Scientist: The target is a DNA repair protein, possibly a single domain of it, and the binder is an antibody Fv, numbered sequentially along each chain.

Target: MKNLMEYKGYLGSVEYSEEDDCLLGKIQGIRSLISYEGQTVQELKNDFHAAVDEYLEHCDEVKKEPEKPFKGGFNVRINPELHRAAYVFAQQHETSLNNFVAEAIEEKIKKEKKSA

Starting design: VH: QVQLVQSGSELKKPGASVKVSCKASEYSSTDFAMNWVKQAPGQGFEWMGWIDIDTGQPTYAQGFTGRFVFSLDTSVSTAYLQISSLKAEDTATYYCANQRVRLLGYWGQGTTVTVSS VL: DVVMTQTPPSLPVNPGEPASISCRSSQSLTSSSGRTTLHWYLQKPGQSPQLLIYKVSKRASGVPDRFSGSGSGTDFTLKISWVEAEDVGVYFCSQILFGRTTFGGGTKLEIK

How does it sit?

Colleague: All structures and outcomes here are computed, not measured. Heavy-chain F32 lies on target L24, G25, K26, L33 and S35, while light-chain F98 rests against a target helix. Arginines from both chains meet the target's acidic residues.

Scientist: What about heavy-chain S29K+V101Q+Y106R with light-chain G99V? The old residues touch, respectively, target E15; L24, S35 and E37; E19; and the L33 backbone.

Colleague: Computed binding holds level, so the baseline stays. Heavy-chain Q101 hydrogen-bonds to target D20 and E37, and R106 forms a salt bridge with target E19. Lost hydrogen bonds to target E15, S35 and L33 may cancel those gains.

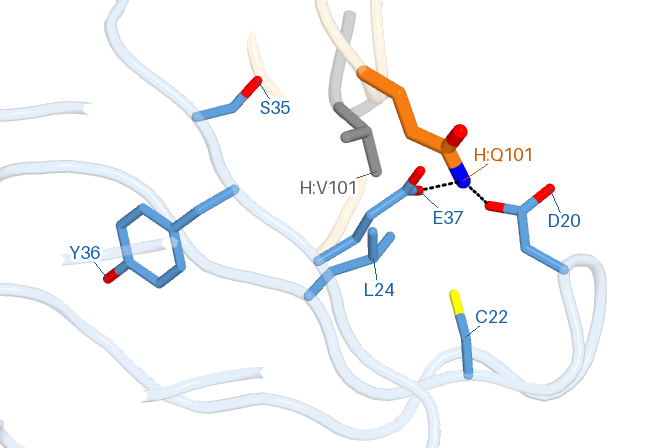
Heavy-chain V101Q near target D20, L24 and E37, with the old side chain gray, the new one orange and target residues blue. Only one of the repeated predictions is pictured each time, with dashes for its possible hydrogen bonds; a bond that most other predictions lack is treated as absent in the text.

Scientist: Take heavy-chain F32V+D54F+R100H with light-chain F98Y. Both phenylalanines pack against the target, D54 pairs with target K26, and R100 with target E19 and D20.

Colleague: This variant scores below the baseline. It settles into no reliable pose, so contacts cannot explain why, though losing a ring and charged partners together is a plausible cause.

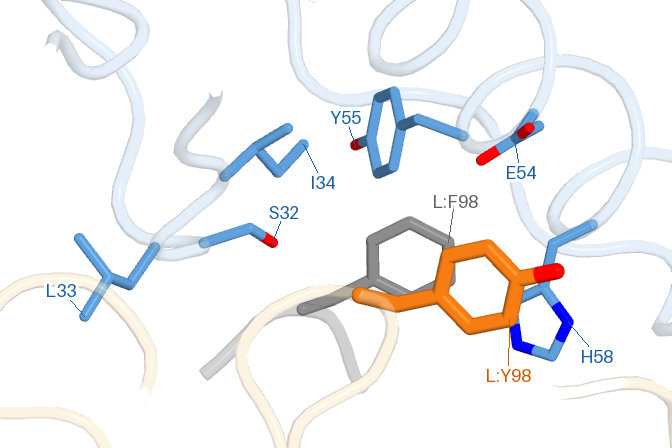
Light-chain F98Y beside target I34, E54, Y55 and H58.

Scientist: And heavy-chain Q57N+R102K? Q57 touches target R31 and N75, and R102 bridges target E37 and D47.

Colleague: The prediction hardly moves. The shorter N57 keeps only target R31, and K102 lies against target S35 without either salt bridge. Those links seem dispensable in this setting.

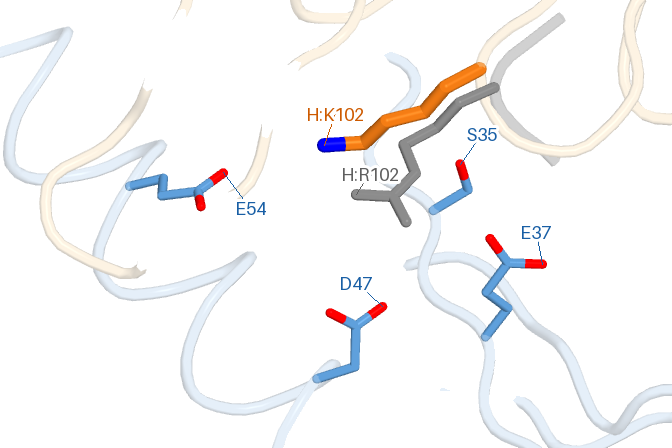
Heavy-chain R102K near target S35, E37 and D47.

Scientist: In light-chain S31N+F98L, the serine hydrogen-bonds to target E54. The phenylalanine covers target I34, E54, Y55 and H58, and its backbone bonds to target L33.

Colleague: It ties with the baseline in silico. N31 bonds to target D47 instead. L98 loses the backbone bond but keeps target Y55 and H58, so a smaller hydrophobic group may suffice.

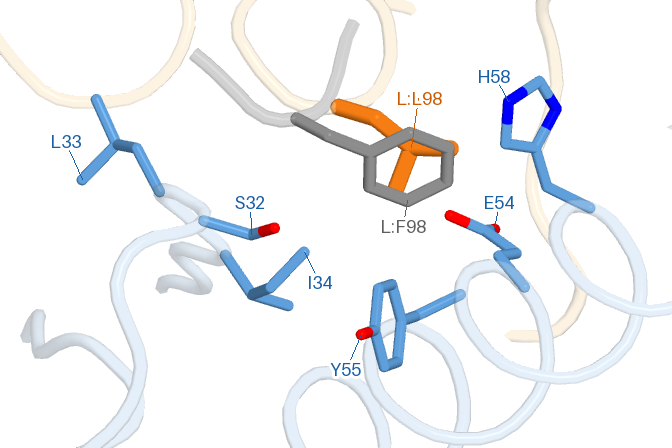
Light-chain F98L with target L33, Y55 and H58.

Scientist: Suppose light-chain F98L comes with heavy-chain F32H, replacing the ring that spans target L24 to K26, L33 and S35?

Colleague: Computed binding is about the same. Heavy-chain H32 reaches only target K26 and L33, while light-chain L98 keeps the phenylalanine's packing partners. A new salt bridge from heavy-chain R102 to target E54 may compensate.

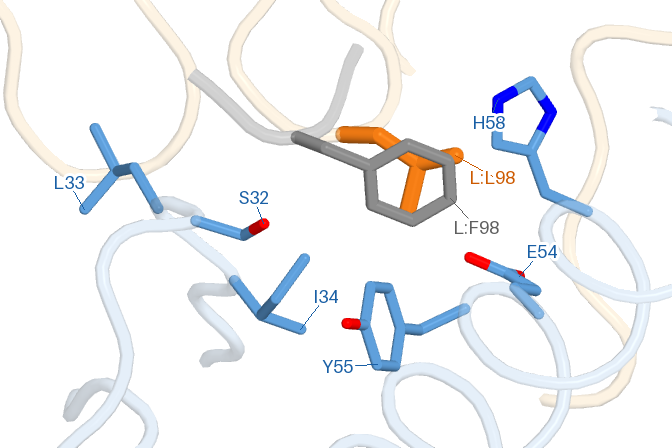
Light-chain F98L against target I34, E54, Y55 and H58.

Scientist: How about heavy-chain W50Q with light-chain I96S? W50 leans on target L33, and I96 has no lasting target contact.

Colleague: The pair is predicted to strengthen binding and becomes the baseline. Q50 only grazes target L33, S96 makes no stable contact, and light-chain S32 gains a backbone hydrogen bond to target E57. The loops may settle differently, but the contacts offer little explanation.

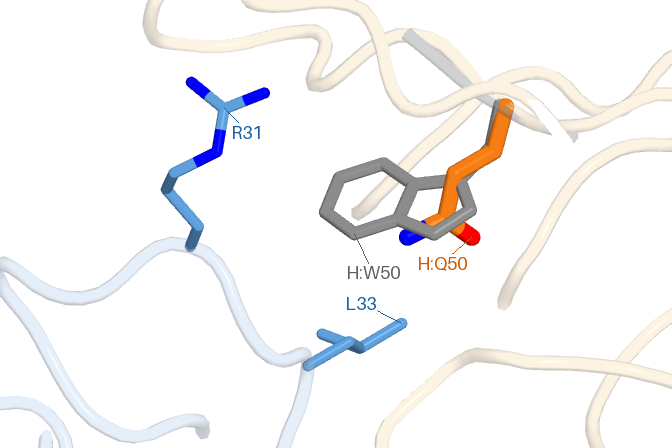
Heavy-chain W50Q near target R31 and L33.

Scientist: On that baseline, what does heavy-chain F32H+R102K do? F32 still covers the patch around target L24, and R102 now pairs with target D20.

Colleague: Computed binding goes down sharply. H32 keeps just target K26 and L33, K102 turns to target S35 and D47, and light-chain F98 loses its backbone bond to target L33. Each edit appeared in a neutral variant earlier, so the combination or the changed baseline probably matters.

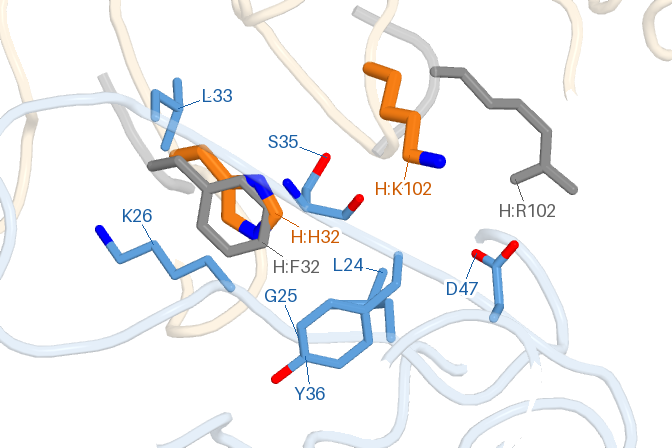
Heavy-chain F32H+R102K with target K26, L33, S35 and D47.

Scientist: Consider heavy-chain F32L+Y106G. F32 has that same patch, and Y106 packs against and hydrogen-bonds to target E19.

Colleague: It underperforms in silico. L32 touches only target L33, and G106 has no side chain to offer target E19. Lost surface at either position could be responsible.

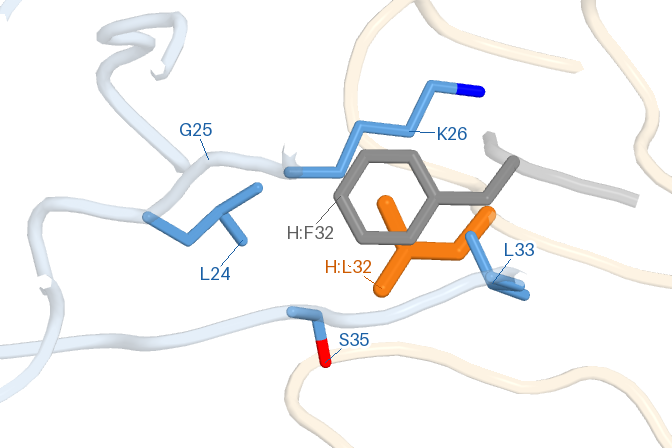
Heavy-chain F32L over target L24, K26 and L33.

Scientist: Heavy-chain F32K+D52Y replaces that ring and an aspartate paired with target K26. What happens?

Colleague: It scores far below the baseline. K32 forms a salt bridge with target E15 but leaves target L24, G25 and S35. Y52 bonds to the backbone of target R31 and L33. These polar links apparently cannot repay the lost packing and charge pair.

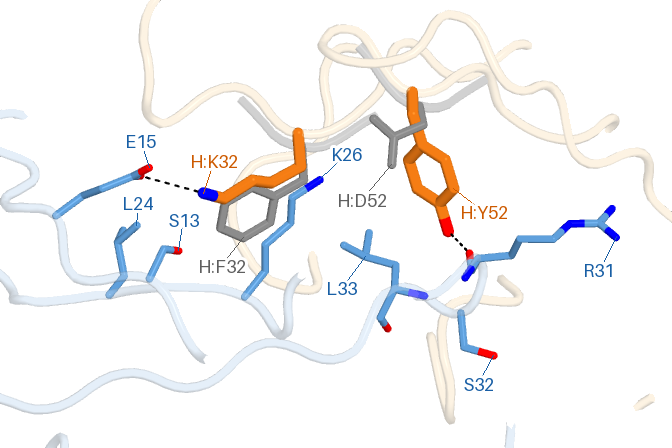
Heavy-chain F32K+D52Y among target E15, K26, R31 and L33.

Scientist: What of heavy-chain S29T with light-chain S31R? S29 hydrogen-bonds to target E15, and S31 rests on target E54.

Colleague: The edits are predicted to weaken binding. Light-chain R31 bridges target D47 and E54, but heavy-chain T29 scarcely meets target E15, and light-chain R35 loses its bond to the target S35 backbone. The added arginine may compete with R35 for the same acids.

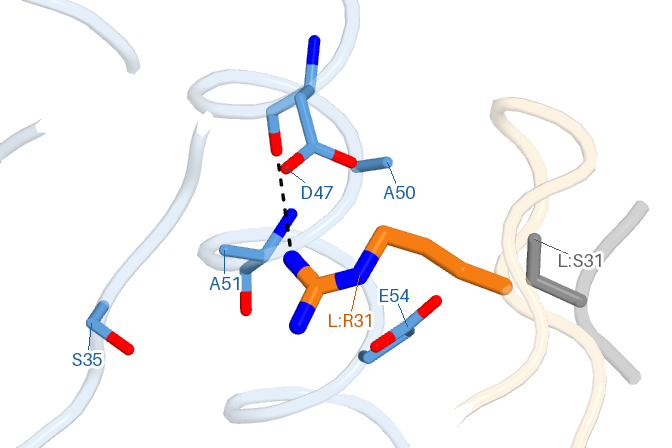
Light-chain S31R near target D47 and E54, with the old binder laid onto the new pose.

Scientist: Now heavy-chain Q50W+Q57K+R102Y with light-chain S32D. In order, the old residues graze target L33, touch target R31, pair with target D20 and bond to target E57.

Colleague: Computed binding goes down. W50 regains target L33 and Y102 hydrogen-bonds to target E37. However, heavy-chain K57 sits near target R31 and light-chain D32 near target E57, so like-charge repulsion is a likely contributor.

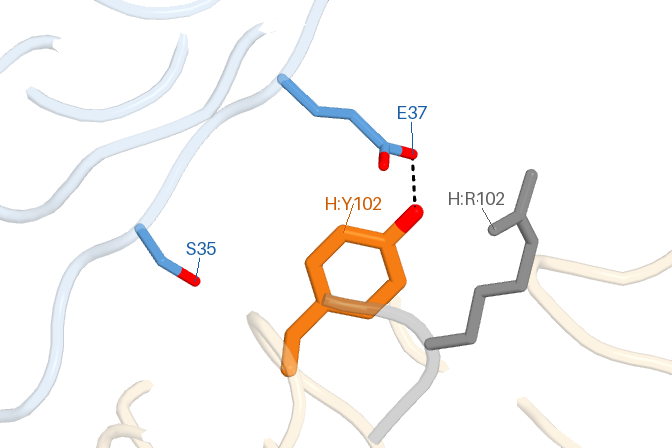
Heavy-chain R102Y by target S35 and E37, with the old binder laid onto the new pose.

Scientist: And heavy-chain F32P+D52A with light-chain L29V+S31A? F32 covers its patch, D52 pairs with target K26, and both light-chain residues meet target E54, L29 only faintly.

Colleague: That variant underperforms badly in silico. P32 keeps only target L33, A52 and V29 make no lasting contact, and A31 stays on target E54. Stripping packing and charge from around target K26 may explain it, and proline could also distort the loop.

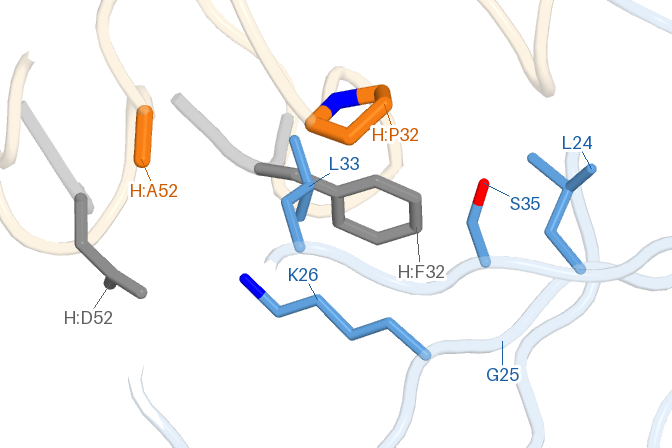
Heavy-chain F32P+D52A near target L24, K26 and L33.

Scientist: What about heavy-chain D31F+F32W+Q50W+L103A? F32 lies on its patch, Q50 brushes target L33, and D31 and L103 have no stable target contact.

Colleague: It scores above the baseline and is carried forward. W32 covers the whole patch, W50 packs against target L33, and heavy-chain T59 gains a hydrogen bond to target R31. F31 and A103 make no stable contact, and the salt bridges to target K26 disappear. Broader aromatic packing may help, but no single edit can take the credit.

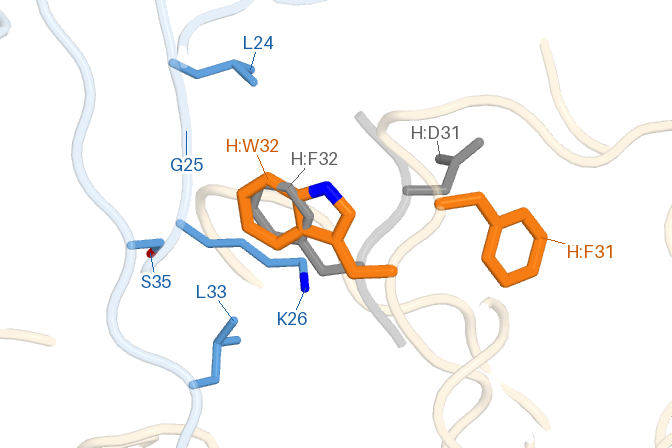
Heavy-chain F32W and D31F, shown with target L24, G25, K26, L33 and S35.

Scientist: In light-chain F98R+R100L, F98 touches target E54, Y55 and H58 and bonds to the target L33 backbone. R100 has no regular target partner.

Colleague: Computed binding drops steeply. R98 keeps target H58 and reaches target E61, abandoning the rest, while L100 stays out of contact. A charged side chain probably suits this hydrophobic seat poorly, though R100L could act indirectly.

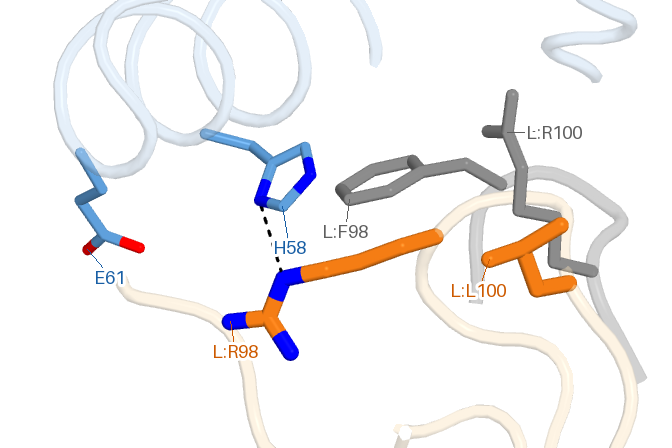
Light-chain F98R+R100L with target H58 and E61, the old binder laid onto the new pose.

Scientist: How does heavy-chain R102Y with light-chain L29V fare? R102 now pairs with target E37 and bonds to the target D20 backbone, while L29 skims target E54.

Colleague: It scores below the baseline. Y102 packs against target E37 without either polar link, and V29 loses touch. A neutral ring may be a poor match for this acidic region, although the edits aren't separated.

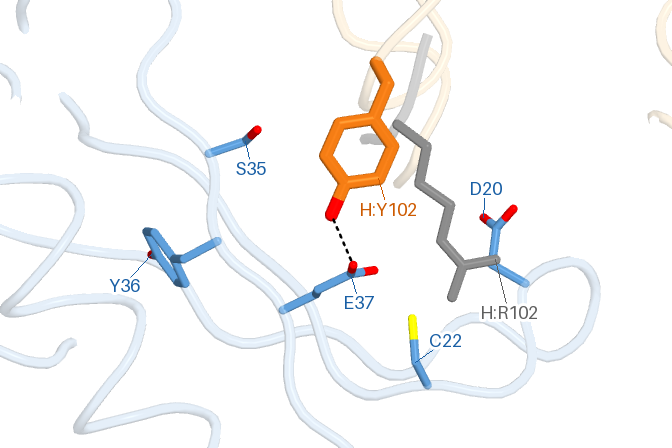
Heavy-chain R102Y near target D20 and E37.

Scientist: Take heavy-chain S29E+V101D with light-chain L29N+S33M. The heavy-chain residues contact target E15 and L24, and the light-chain ones just brush target E54 and A50.

Colleague: Predicted binding is essentially unchanged. Heavy-chain E29 pairs with target K2 and D101 bonds to target S35, but they lie near like charges, target E15 and E37. Light-chain M33 packs against target A50, and N29 has no partner. Gains and repulsions may balance.

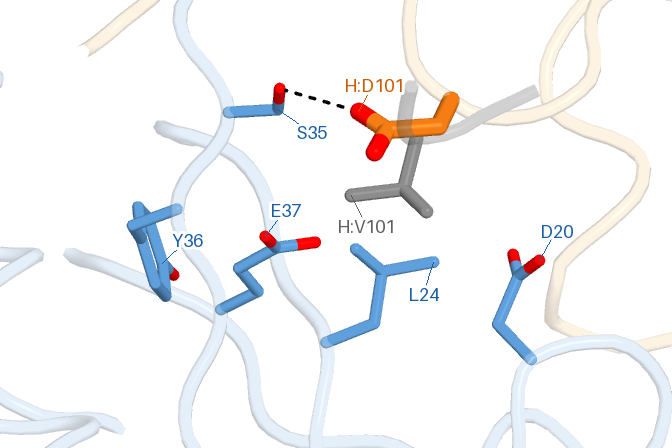
Heavy-chain V101D beside target L24, S35 and E37.

Scientist: And heavy-chain W32F with light-chain L97H? W32 covers the patch around target L24, and L97 rests on target H58.

Colleague: It scores level with the baseline, which stays. F32 covers the same residues, the salt bridges to target K26 return, and H97 only grazes target E54. Either ring appears to serve.

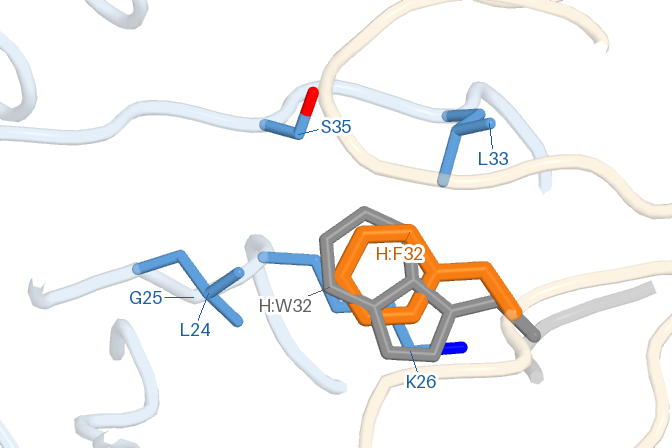
Heavy-chain W32F on target L24, G25, K26, L33 and S35.

Scientist: Which design comes out best overall?

Colleague: The one with heavy-chain D31F+F32W+L103A and light-chain I96S, heavy-chain W50 having been restored. It scores far above the start, with moderate confidence in the predicted interface.

Final design: VH: QVQLVQSGSELKKPGASVKVSCKASEYSSTFWAMNWVKQAPGQGFEWMGWIDIDTGQPTYAQGFTGRFVFSLDTSVSTAYLQISSLKAEDTATYYCANQRVRALGYWGQGTTVTVSS VL: DVVMTQTPPSLPVNPGEPASISCRSSQSLTSSSGRTTLHWYLQKPGQSPQLLIYKVSKRASGVPDRFSGSGSGTDFTLKISWVEAEDVGVYFCSQSLFGRTTFGGGTKLEIK

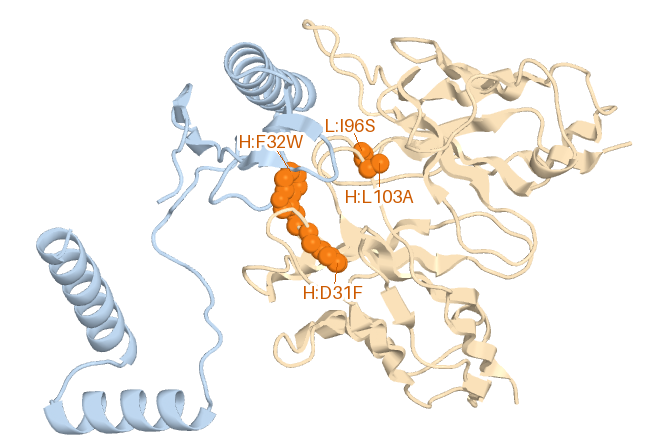
The final complex, target pale blue and binder pale orange, with side chains that differ from the start as orange spheres.

Scientist: So what does this target want from a binder?

Colleague: The predictions favor phenylalanine or tryptophan at heavy-chain 32, spread across target L24, G25, K26, L33 and S35. They also favor a hydrophobic side chain at light-chain 98 against target Y55 and H58, with leucine tolerated in place of phenylalanine.

Around those, the best design meets the target's acids with positive charge. Heavy-chain R100 pairs with target E19 and D20, heavy-chain R102 and light-chain K55 with target E37, and light-chain R35 with target D47 and E54. Extra salt bridges alone don't promise stronger predicted binding.

The predictions argue against non-aromatic residues at heavy-chain 32, tyrosine at heavy-chain 102, and arginine at light-chain 31 or 98. Like charges near target R31 and E57 also look unfavorable. Every variant combines edits, so each of these preferences is an inference.